# Mutating a helical minibinder against a PemK/MazF family toxin

The target is a bacterial PemK/MazF family toxin from a type II toxin-antitoxin system. The site combined strands and loops near the start of its chain with a stretch toward the end.

Target sequence: MANQPLKCGDVILINLPSHNPRGHEQEGKRPAVIIGVPSGDVRYLVAIVVPLTTQFGVWARKNPTLYPNIQAGTAGLTQTSVALCDQIRAVDMQRVIGYLGSLSSVEYMPIIEGLRQILGLQQ

Starting binder, 75 residues: MIRRLYRRLRRIARRSPEEAAEYAERELERGSARGELSEDLRNLYRWFRGFRSQGLNARIFLRSAFRVLERELRR

The two are predicted to dock like this:
């Protein structure tokens, strides 16, 4: 019964749905970091994730707390990526199409800091 | 052990993804029971076991397994 498949810090490949009307939410196949896993009895198995992107530029450098850098080679990522803390979202686990690797605590904490900031949580 | 697991898994997968996934699961389970898995392989095994009950198909598991094994071989 200690078999828990999802862990905060896991990096998964997910397929995000399209939106209508289309906005700037991330869509399609991309890696994401699990940052929340429900515990206890839940209605539906849904995890909270932060998507990653390799398509970044000056905007990520101007706001490194919101867009933490994740170096190529980390957790199975082949390219340097940024975490999009402002794109935090729930995903049903049926949308998972792969497992890439898991972040260490040191690699995970910058993402938590970005989330604390955007969610308005106290230090 | 990792190189042999990788080569055998590739061979089996060409003929049957389902058989390859079963083979990988048994080898990861054996390694887990013996305390022989690296951290990345323990995480892969945890992931696999958790998603079997939820219908994870063999092809998704195999792609994930190959990613992890290839990373292990580069170390």
């Amino acid at each position: 019964m200690a078999n828990q498949p999802l862990k905060c810090g896991d990096v998964i490949l997910i397929n995000l749905p399209s939106h209508n009307p289309r906005g700037h939410e991330q869509e399609g196949k991309r890696p994401a970091v699990i940052i929340g896993v429900p515990s206890g009895d839940v209605r539906y198995l849904v995890a909270i994730v932060v998507p990653l992107t390799t398509q970044f530029g000056v905007w990520a450098r101007k706001n490194p707390t919101l867009y933490p850098n994740i170096q190529a080679g980390t957790a199975g990522l082949t390219q340097t990526s940024v975490a999009l803390c402002d794109q935090i979202r729930a995903v049903d686990m049926q949308r998972v199409i792969g497992y890439l690797g898991s972040l260490s605590s040191v690699e995970y904490m910058p993402i938590i800091e970005g989330l604390r900031q955007i969610l308005g949580l106290q230090q | 052990m990792i190189r042999r697991l990788y080569r055998r898994l590739r061979r089996i997968a060409r003929r049957s993804p389902e058989e390859a996934a079963e083979y990988a699961e048994r080898e990861l389970e054996r390694g887990s029971a013996r305390g022989e898995l690296s951290e990345d392989l323990r995480n892969l095994y945890r992931w696999f076991r958790g998603f079997r009950s939820q219908g994870l198909n063999a092809r998704i598991f195999l792609r994930s397994a190959f990613r992890v094994l290839e990373r292990e071989l580069r170390r």

All structures and binding outcomes here were computed, and none was measured.

In the starting model, binder helix 3 placed Arg46 at target Pro5, Lys7 and Asp10, Trp47 against Leu6, Ile12, Val96 and Tyr99, and Phe51 on Met93. Helix 4 followed the target strand from Ile97 to Leu100. Every mutation was in the binder, and each variant was compared with the working design, the best so far.

## Variant 1: I2V, E25D, Q54M

Binder Gln54, in helix 3, grazed target Pro5 and Leu45, while Ile2 and Glu25 had no stable contacts. Predicted affinity was essentially unchanged. Met54 packed against target Leu45, but that brought no net benefit in this combination, and the starting design stayed.

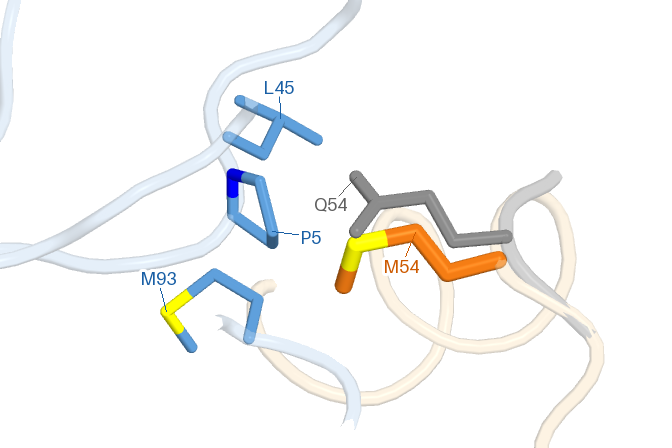
Q54M beside Pro5, Leu45 and Met93, with the old side chain gray, the new one orange and target residues blue. Dashes in these pictures mark polar contacts in a single prediction; some don't hold up in repeat predictions, and the text doesn't count them.

## Variant 2: Q54M, L62V, L73I

The same mutation of Gln54 came with changes to Leu62 and Leu73, helix 4 residues without steady target contacts. The modelled interface improved, and this became the working design. Met54 now reached target Pro5, Leu6 and Leu45, a nonpolar patch suited to its flexible, hydrophobic side chain. Since Q54M had not helped in variant 1, the accompanying mutations probably mattered too.

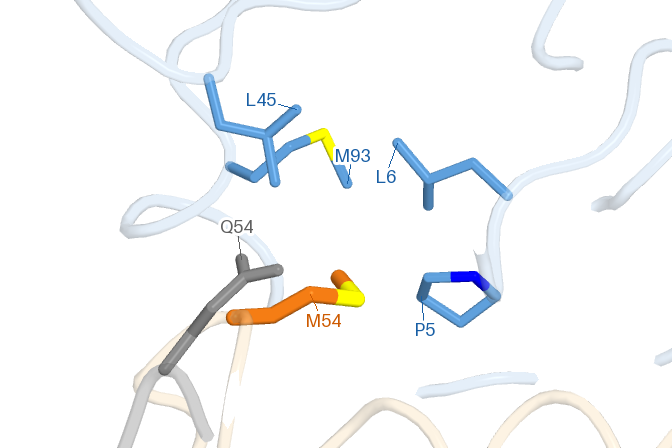
Q54M with target Pro5, Leu6, Leu45 and Met93.

## Variant 3: L44F, S64A, R71K

Binder Leu44 brushed target Tyr99, and Ser64 packed against that residue and hydrogen-bonded to its backbone. Arg71 touched target Gly76 and bonded to the Leu100 backbone. Predicted affinity fell sharply, with no reliable binding pose. Alanine lacks serine's hydroxyl and lysine is shorter than arginine, so both backbone bonds may have suffered.

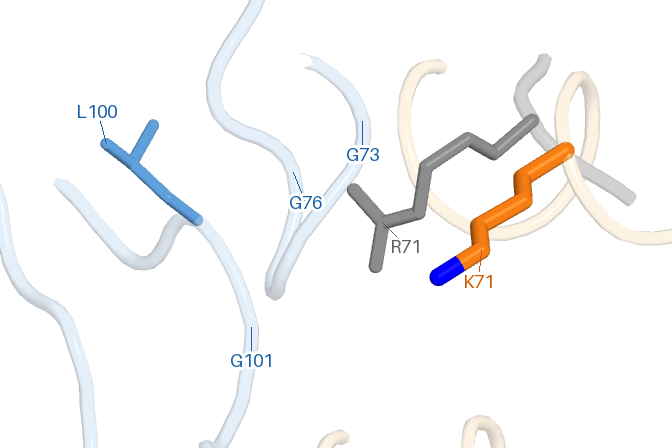
R71K near target Gly73, Gly76, Leu100 and Gly101.

## Variant 4: L44F, R46M

Besides Leu44 at the edge of target Tyr99, this changed binder Arg46, which lay against Pro5 and Lys7, bonded to the Pro5 backbone and formed a salt bridge with Asp10. The modelled interface deteriorated severely, leaving the placement uncertain. Methionine cannot supply those polar interactions, although the bulkier Phe44 could also have contributed.

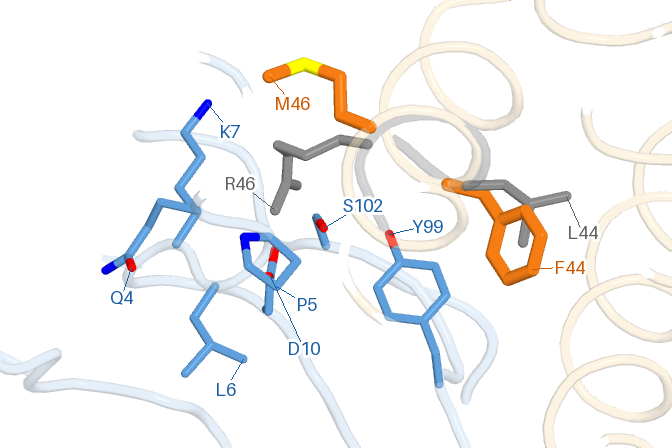
R46M and L44F overlaid on the earlier pose, near target Pro5, Lys7, Asp10 and Tyr99.

## Variant 5: R46Q, I60L, R71K

Binder Arg46 paired with target Asp10, Ile60 rested on Ile97, and Arg71 held the Leu100 backbone. Predicted affinity was far lower, and no dependable pose emerged. Glutamine can form hydrogen bonds but not a salt bridge, a plausible cost that could not be separated from the other two changes.

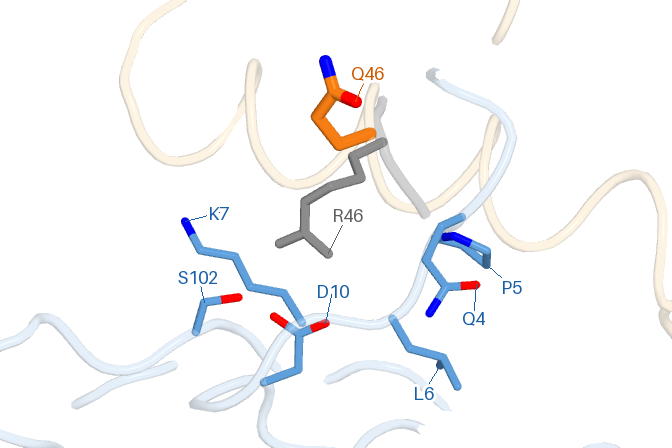
R46Q overlaid on the earlier pose, near target Pro5, Lys7 and Asp10.

## Variant 6: Y45L, E70A

Neither binder Tyr45 in helix 3 nor Glu70 in helix 4 made steady target contact. Predicted affinity rose substantially, and both mutations joined the working design. The new residues also stayed clear of the target, but binder Leu56 gained contact with Gln94 while Trp47 lost Val96. Those shifts hardly explained so large a gain. Leucine and alanine both favor helices, so the effect may have come through the fold.

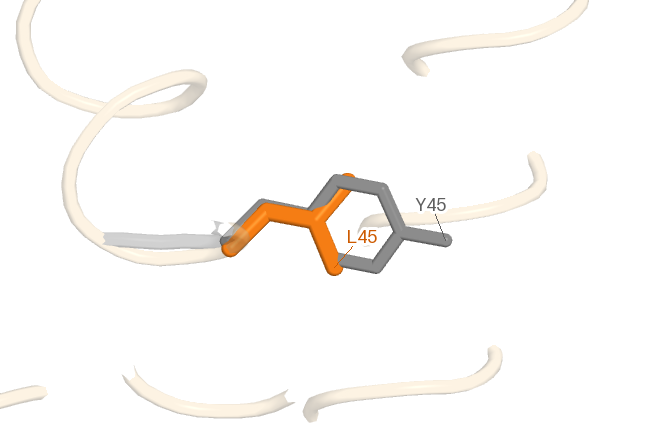
Y45L, with no target residue close enough to show.

## Variant 7: L56K, F61W, R71W

Binder Leu56, in the loop before helix 4, lay on target Gln94 and Val96. Phe61 skimmed Val96 and Tyr99, and Arg71 met Gly76 and Leu100. The modelled interface deteriorated drastically, with no trustworthy pose. A charge beside Val96, crowding by either tryptophan, or loss of the arginine's backbone bond could have been responsible.

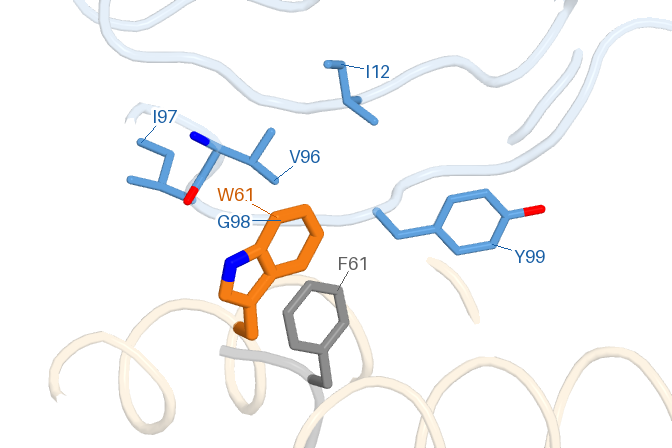
F61W overlaid on the earlier pose, near target Ile12, Val96 and Tyr99.

## Variant 8: I2A, A33R, L44A

Of these binder residues, only Leu44 met the target, lightly, at Tyr99. Predicted affinity fell steeply. Ala44 still grazed Tyr99, but binder Trp47 lost the hydrogen bond to Asp10 that it made in the working design, and both Trp47 and Met54 left Pro5. New contacts elsewhere, including binder Asn43 on Ser102, suggested that helix 3 had shifted.

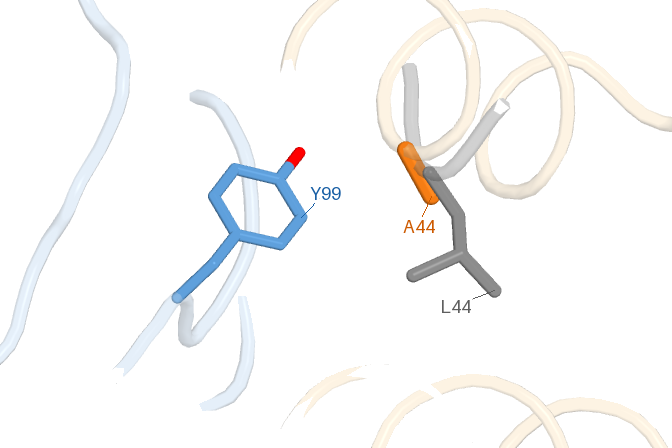
L44A next to target Tyr99.

## Variant 9: L44A, R63E

Binder Leu44 bordered target Tyr99, whereas Arg63 in helix 4 had no stable partner on the target. Predicted affinity was much lower. Trp47 again lost Pro5 and its Asp10 bond, and Leu56 left Gln94. Binder Arg67 gained a bond to the Tyr99 backbone, apparently too little to compensate.

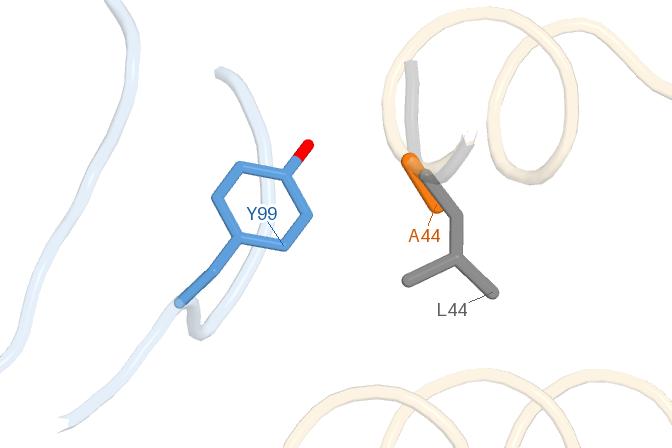
L44A beside target Tyr99.

## Variant 10: E25I, E36L

Binder Glu25 in helix 2 and Glu36 in the following loop had no lasting target contacts. The modelled interface deteriorated greatly. Neither replacement engaged the target, yet Trp47 lost its hold on Pro5 and Asp10. Exchanging charged residues for hydrophobic ones may have disturbed the fold.

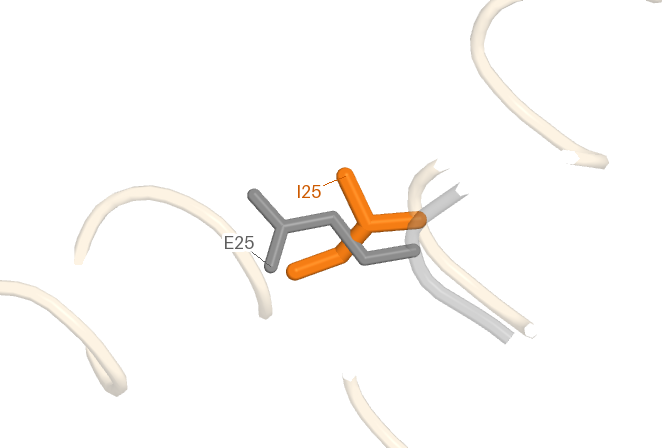
E25I, with no target residue within drawing range.

## Variant 11: G31A, L44A

Binder Gly31 sat in helix 2 without steady target contact, and Leu44 lightly touched target Tyr99. Predicted affinity dropped a long way. Trp47 regained Val96 but lost Pro5 and the Asp10 bond, and Met54 also left Pro5. Leucine's bulk may have helped position helix 3, though Ala31 could equally have altered the fold.

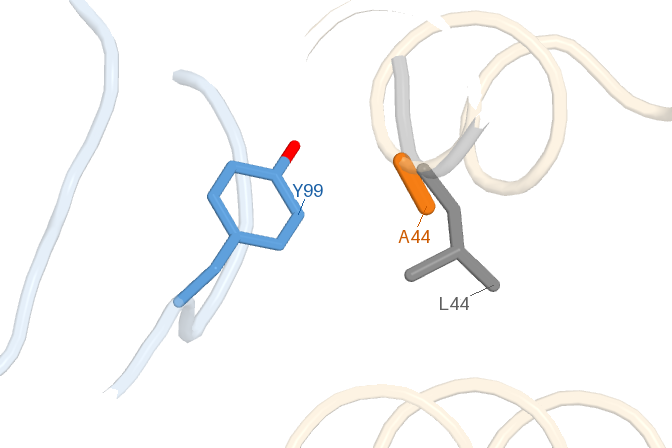
L44A and target Tyr99.

## Variant 12: L56G, R63E

Binder Leu56 covered target Gln94 and Val96, while Arg63 had no steady contact. Predicted affinity fell, though less than in variant 11. Gly56 kept neither contact, Arg46 and Trp47 stopped packing against Pro5, and the Trp47 bond to Asp10 disappeared. Losing the side chain and loosening the loop probably cost something, as might the charge reversal.

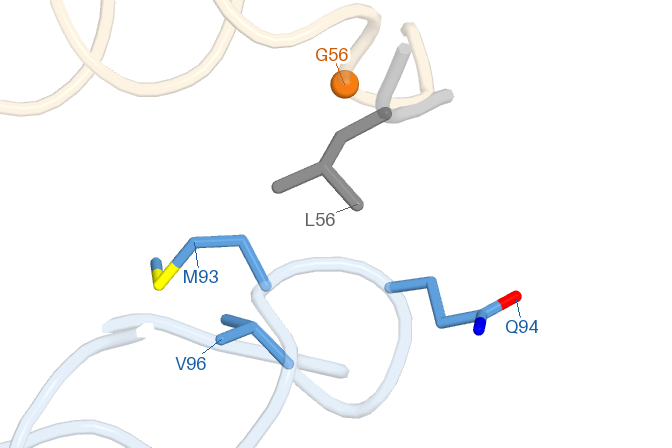
L56G near target Met93, Gln94 and Val96.

## Variant 13: L44A, R74A

Binder Leu44, at the rim of target Tyr99, was shortened along with Arg74, which had no regular target contact. The modelled interface deteriorated markedly. Trp47 parted from Asp10 and Met54 from Leu6, while Asn43 gained Ser102, again consistent with a displaced helix 3.

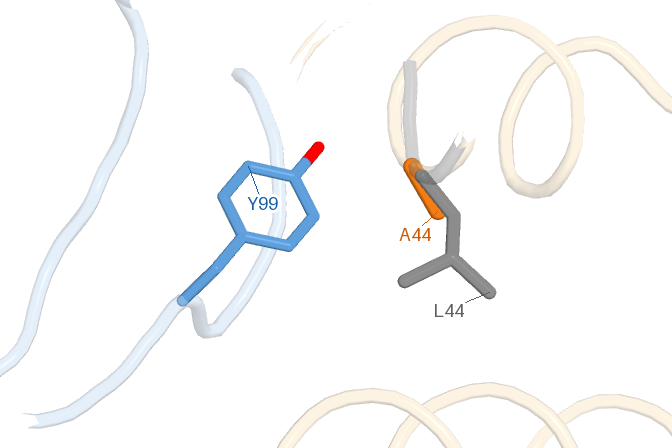
L44A alongside target Tyr99.

## Variant 14: E36L, S53A

Binder Ser53 in helix 3 brushed target Ala2, Asn3 and Gln4, and Glu36 had no steady contact. Predicted affinity was far lower. Ala53 lost those faint contacts, which seemed too little to explain the drop. E36L, shared with variant 10, was a possible cause.

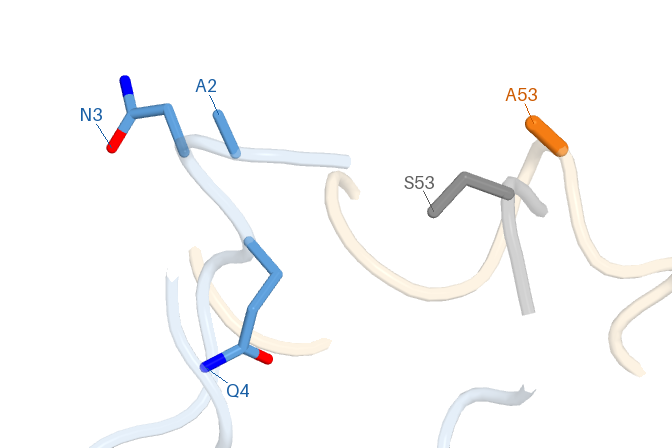
S53A near target Ala2, Asn3 and Gln4.

## Variant 15: G31A, F66L

Neither binder Gly31 nor Phe66, in helix 4, touched the target consistently. Predicted affinity fell heavily. Trp47 lost Pro5 and Asp10, even as Arg46 bonded to Ser102, Leu44 packed against Tyr99 and Phe51 reached Val96. Altered packing inside the binder may have changed how it sat.

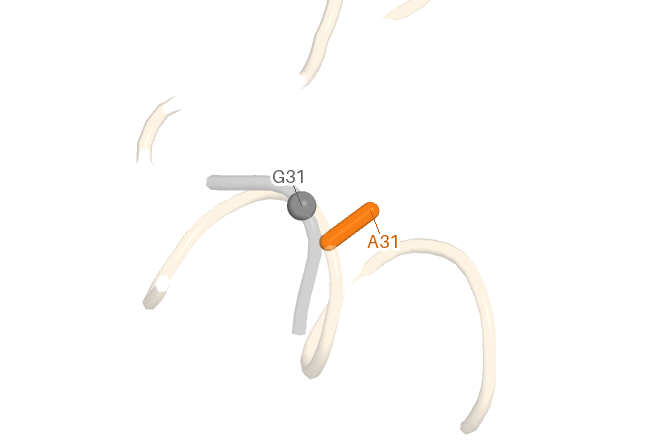
G31A, with no target residue near enough to appear.

## Variant 16: E25I, G31A, L44A

Binder Glu25 and Gly31 lacked stable target contacts, and Leu44 just reached target Tyr99. Once more the modelled interface deteriorated sharply. The contact changes matched variant 11, including loss of the bond between Trp47 and Asp10, suggesting that the shared G31A and L44A were enough to cause them.

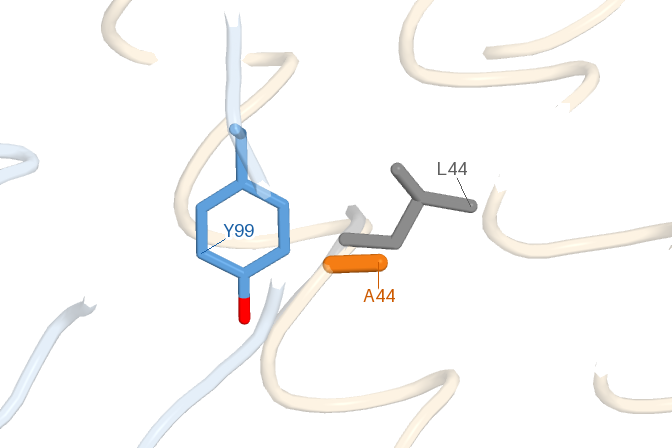
L44A shown with target Tyr99.

## Variant 17: R46Y, W47M

Binder Arg46 formed the salt bridge to target Asp10. Trp47 hydrogen-bonded to the same aspartate and also packed against Pro5, Leu6, Ile12 and Tyr99. Predicted affinity plunged, and the binder had no convincing pose. Tyrosine lacks the positive charge, and methionine lacks both the broad ring and its NH donor, so Asp10 probably lost both partners.

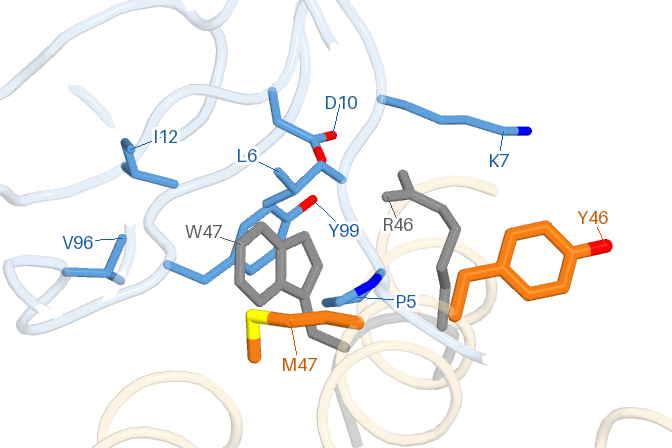
W47M and R46Y overlaid on the earlier pose, near target Pro5, Leu6, Asp10, Ile12 and Tyr99.

## Variant 18: N43D, M54Q, V68M

Binder Asn43 skirted target Tyr99 and Ser102, Met54 lay against Pro5, Leu6, Leu45 and Met93, and Val68 rested on Tyr99. Predicted affinity was much lower, with the pose unresolved. Glutamine likely suited the nonpolar patch less well, but the starting design had docked with it, so the added charge or longer Met68 may have mattered too.

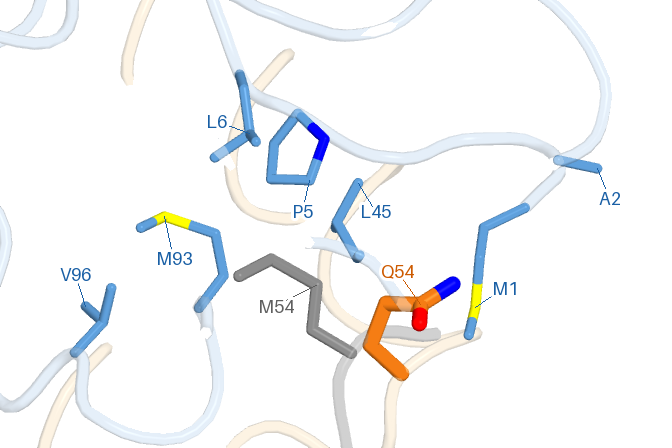
M54Q overlaid on the earlier pose, near target Pro5, Leu6, Leu45 and Met93.

## Variant 19: S64A, V68S

Binder Ser64 and Val68 both packed against target Tyr99, and Ser64 also bonded to its backbone. The modelled interface deteriorated severely, without a credible pose. Removing one hydroxyl and adding another in place of a nonpolar contact probably weakened both ways of holding Tyr99.

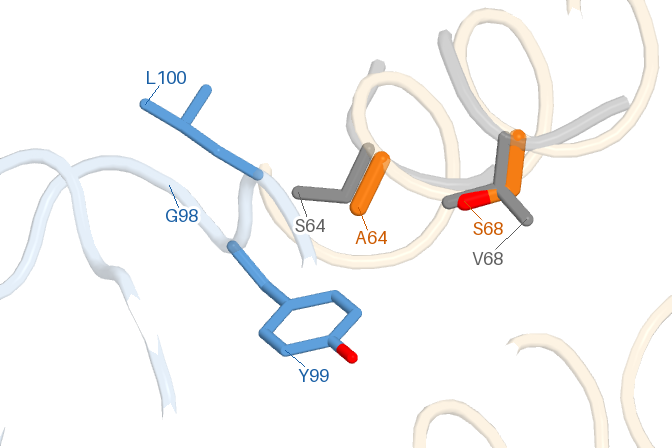
S64A and V68S overlaid on the earlier pose, beside target Gly98, Tyr99 and Leu100.

## The final design and what the target wants

The best design was variant 6, carrying Y45L, Q54M, L62V, E70A and L73I. Its predicted affinity was far higher than the starting design's, and its interface was modelled with confidence.

Final sequence: MIRRLYRRLRRIARRSPEEAAEYAERELERGSARGELSEDLRNLLRWFRGFRSMGLNARIFVRSAFRVLAREIRR

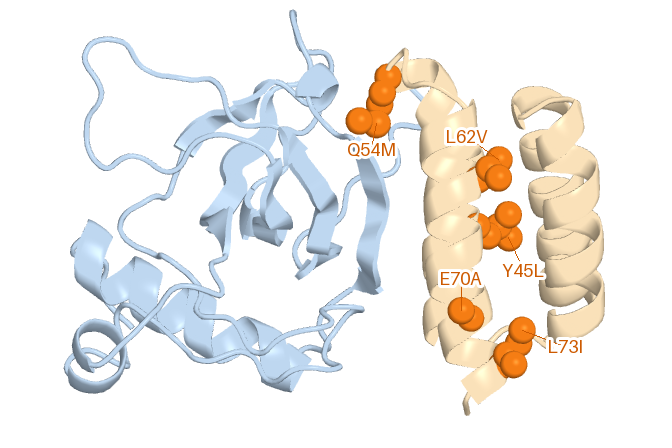
The final complex, with the target pale blue, the binder pale orange and side chains that differ from the start as orange spheres.

On helix 3, the predictions favored a long, positive side chain at binder position 46 and a large aromatic hydrogen-bond donor at 47, with Arg46 and Trp47 both engaging target Asp10. They also favored hydrophobic residues at the nonpolar patches: Met54 at target Pro5, Leu6, Leu45 and Met93, and Leu56 at Val96 and Gln94.

On helix 4, the favored arrangement put nonpolar Ile60 on target Ile97 and Val68 on Tyr99, with Arg67 against Leu100. A small hydroxyl at 64 and an arginine at 71 bonded to the backbone of Tyr99 and Leu100, respectively.

The predictions argued against replacing those polar anchors, changing Leu44 to alanine or phenylalanine, or putting glycine or lysine at 56. Combinations containing E25I, G31A, E36L or R63E also fared poorly, despite making no steady target contact at those positions. No mutation was tested alone, so these preferences remained inferences. The most frequent warning sign in the models was loss of the hydrogen bond from binder Trp47 to target Asp10, which contacts gained elsewhere never offset.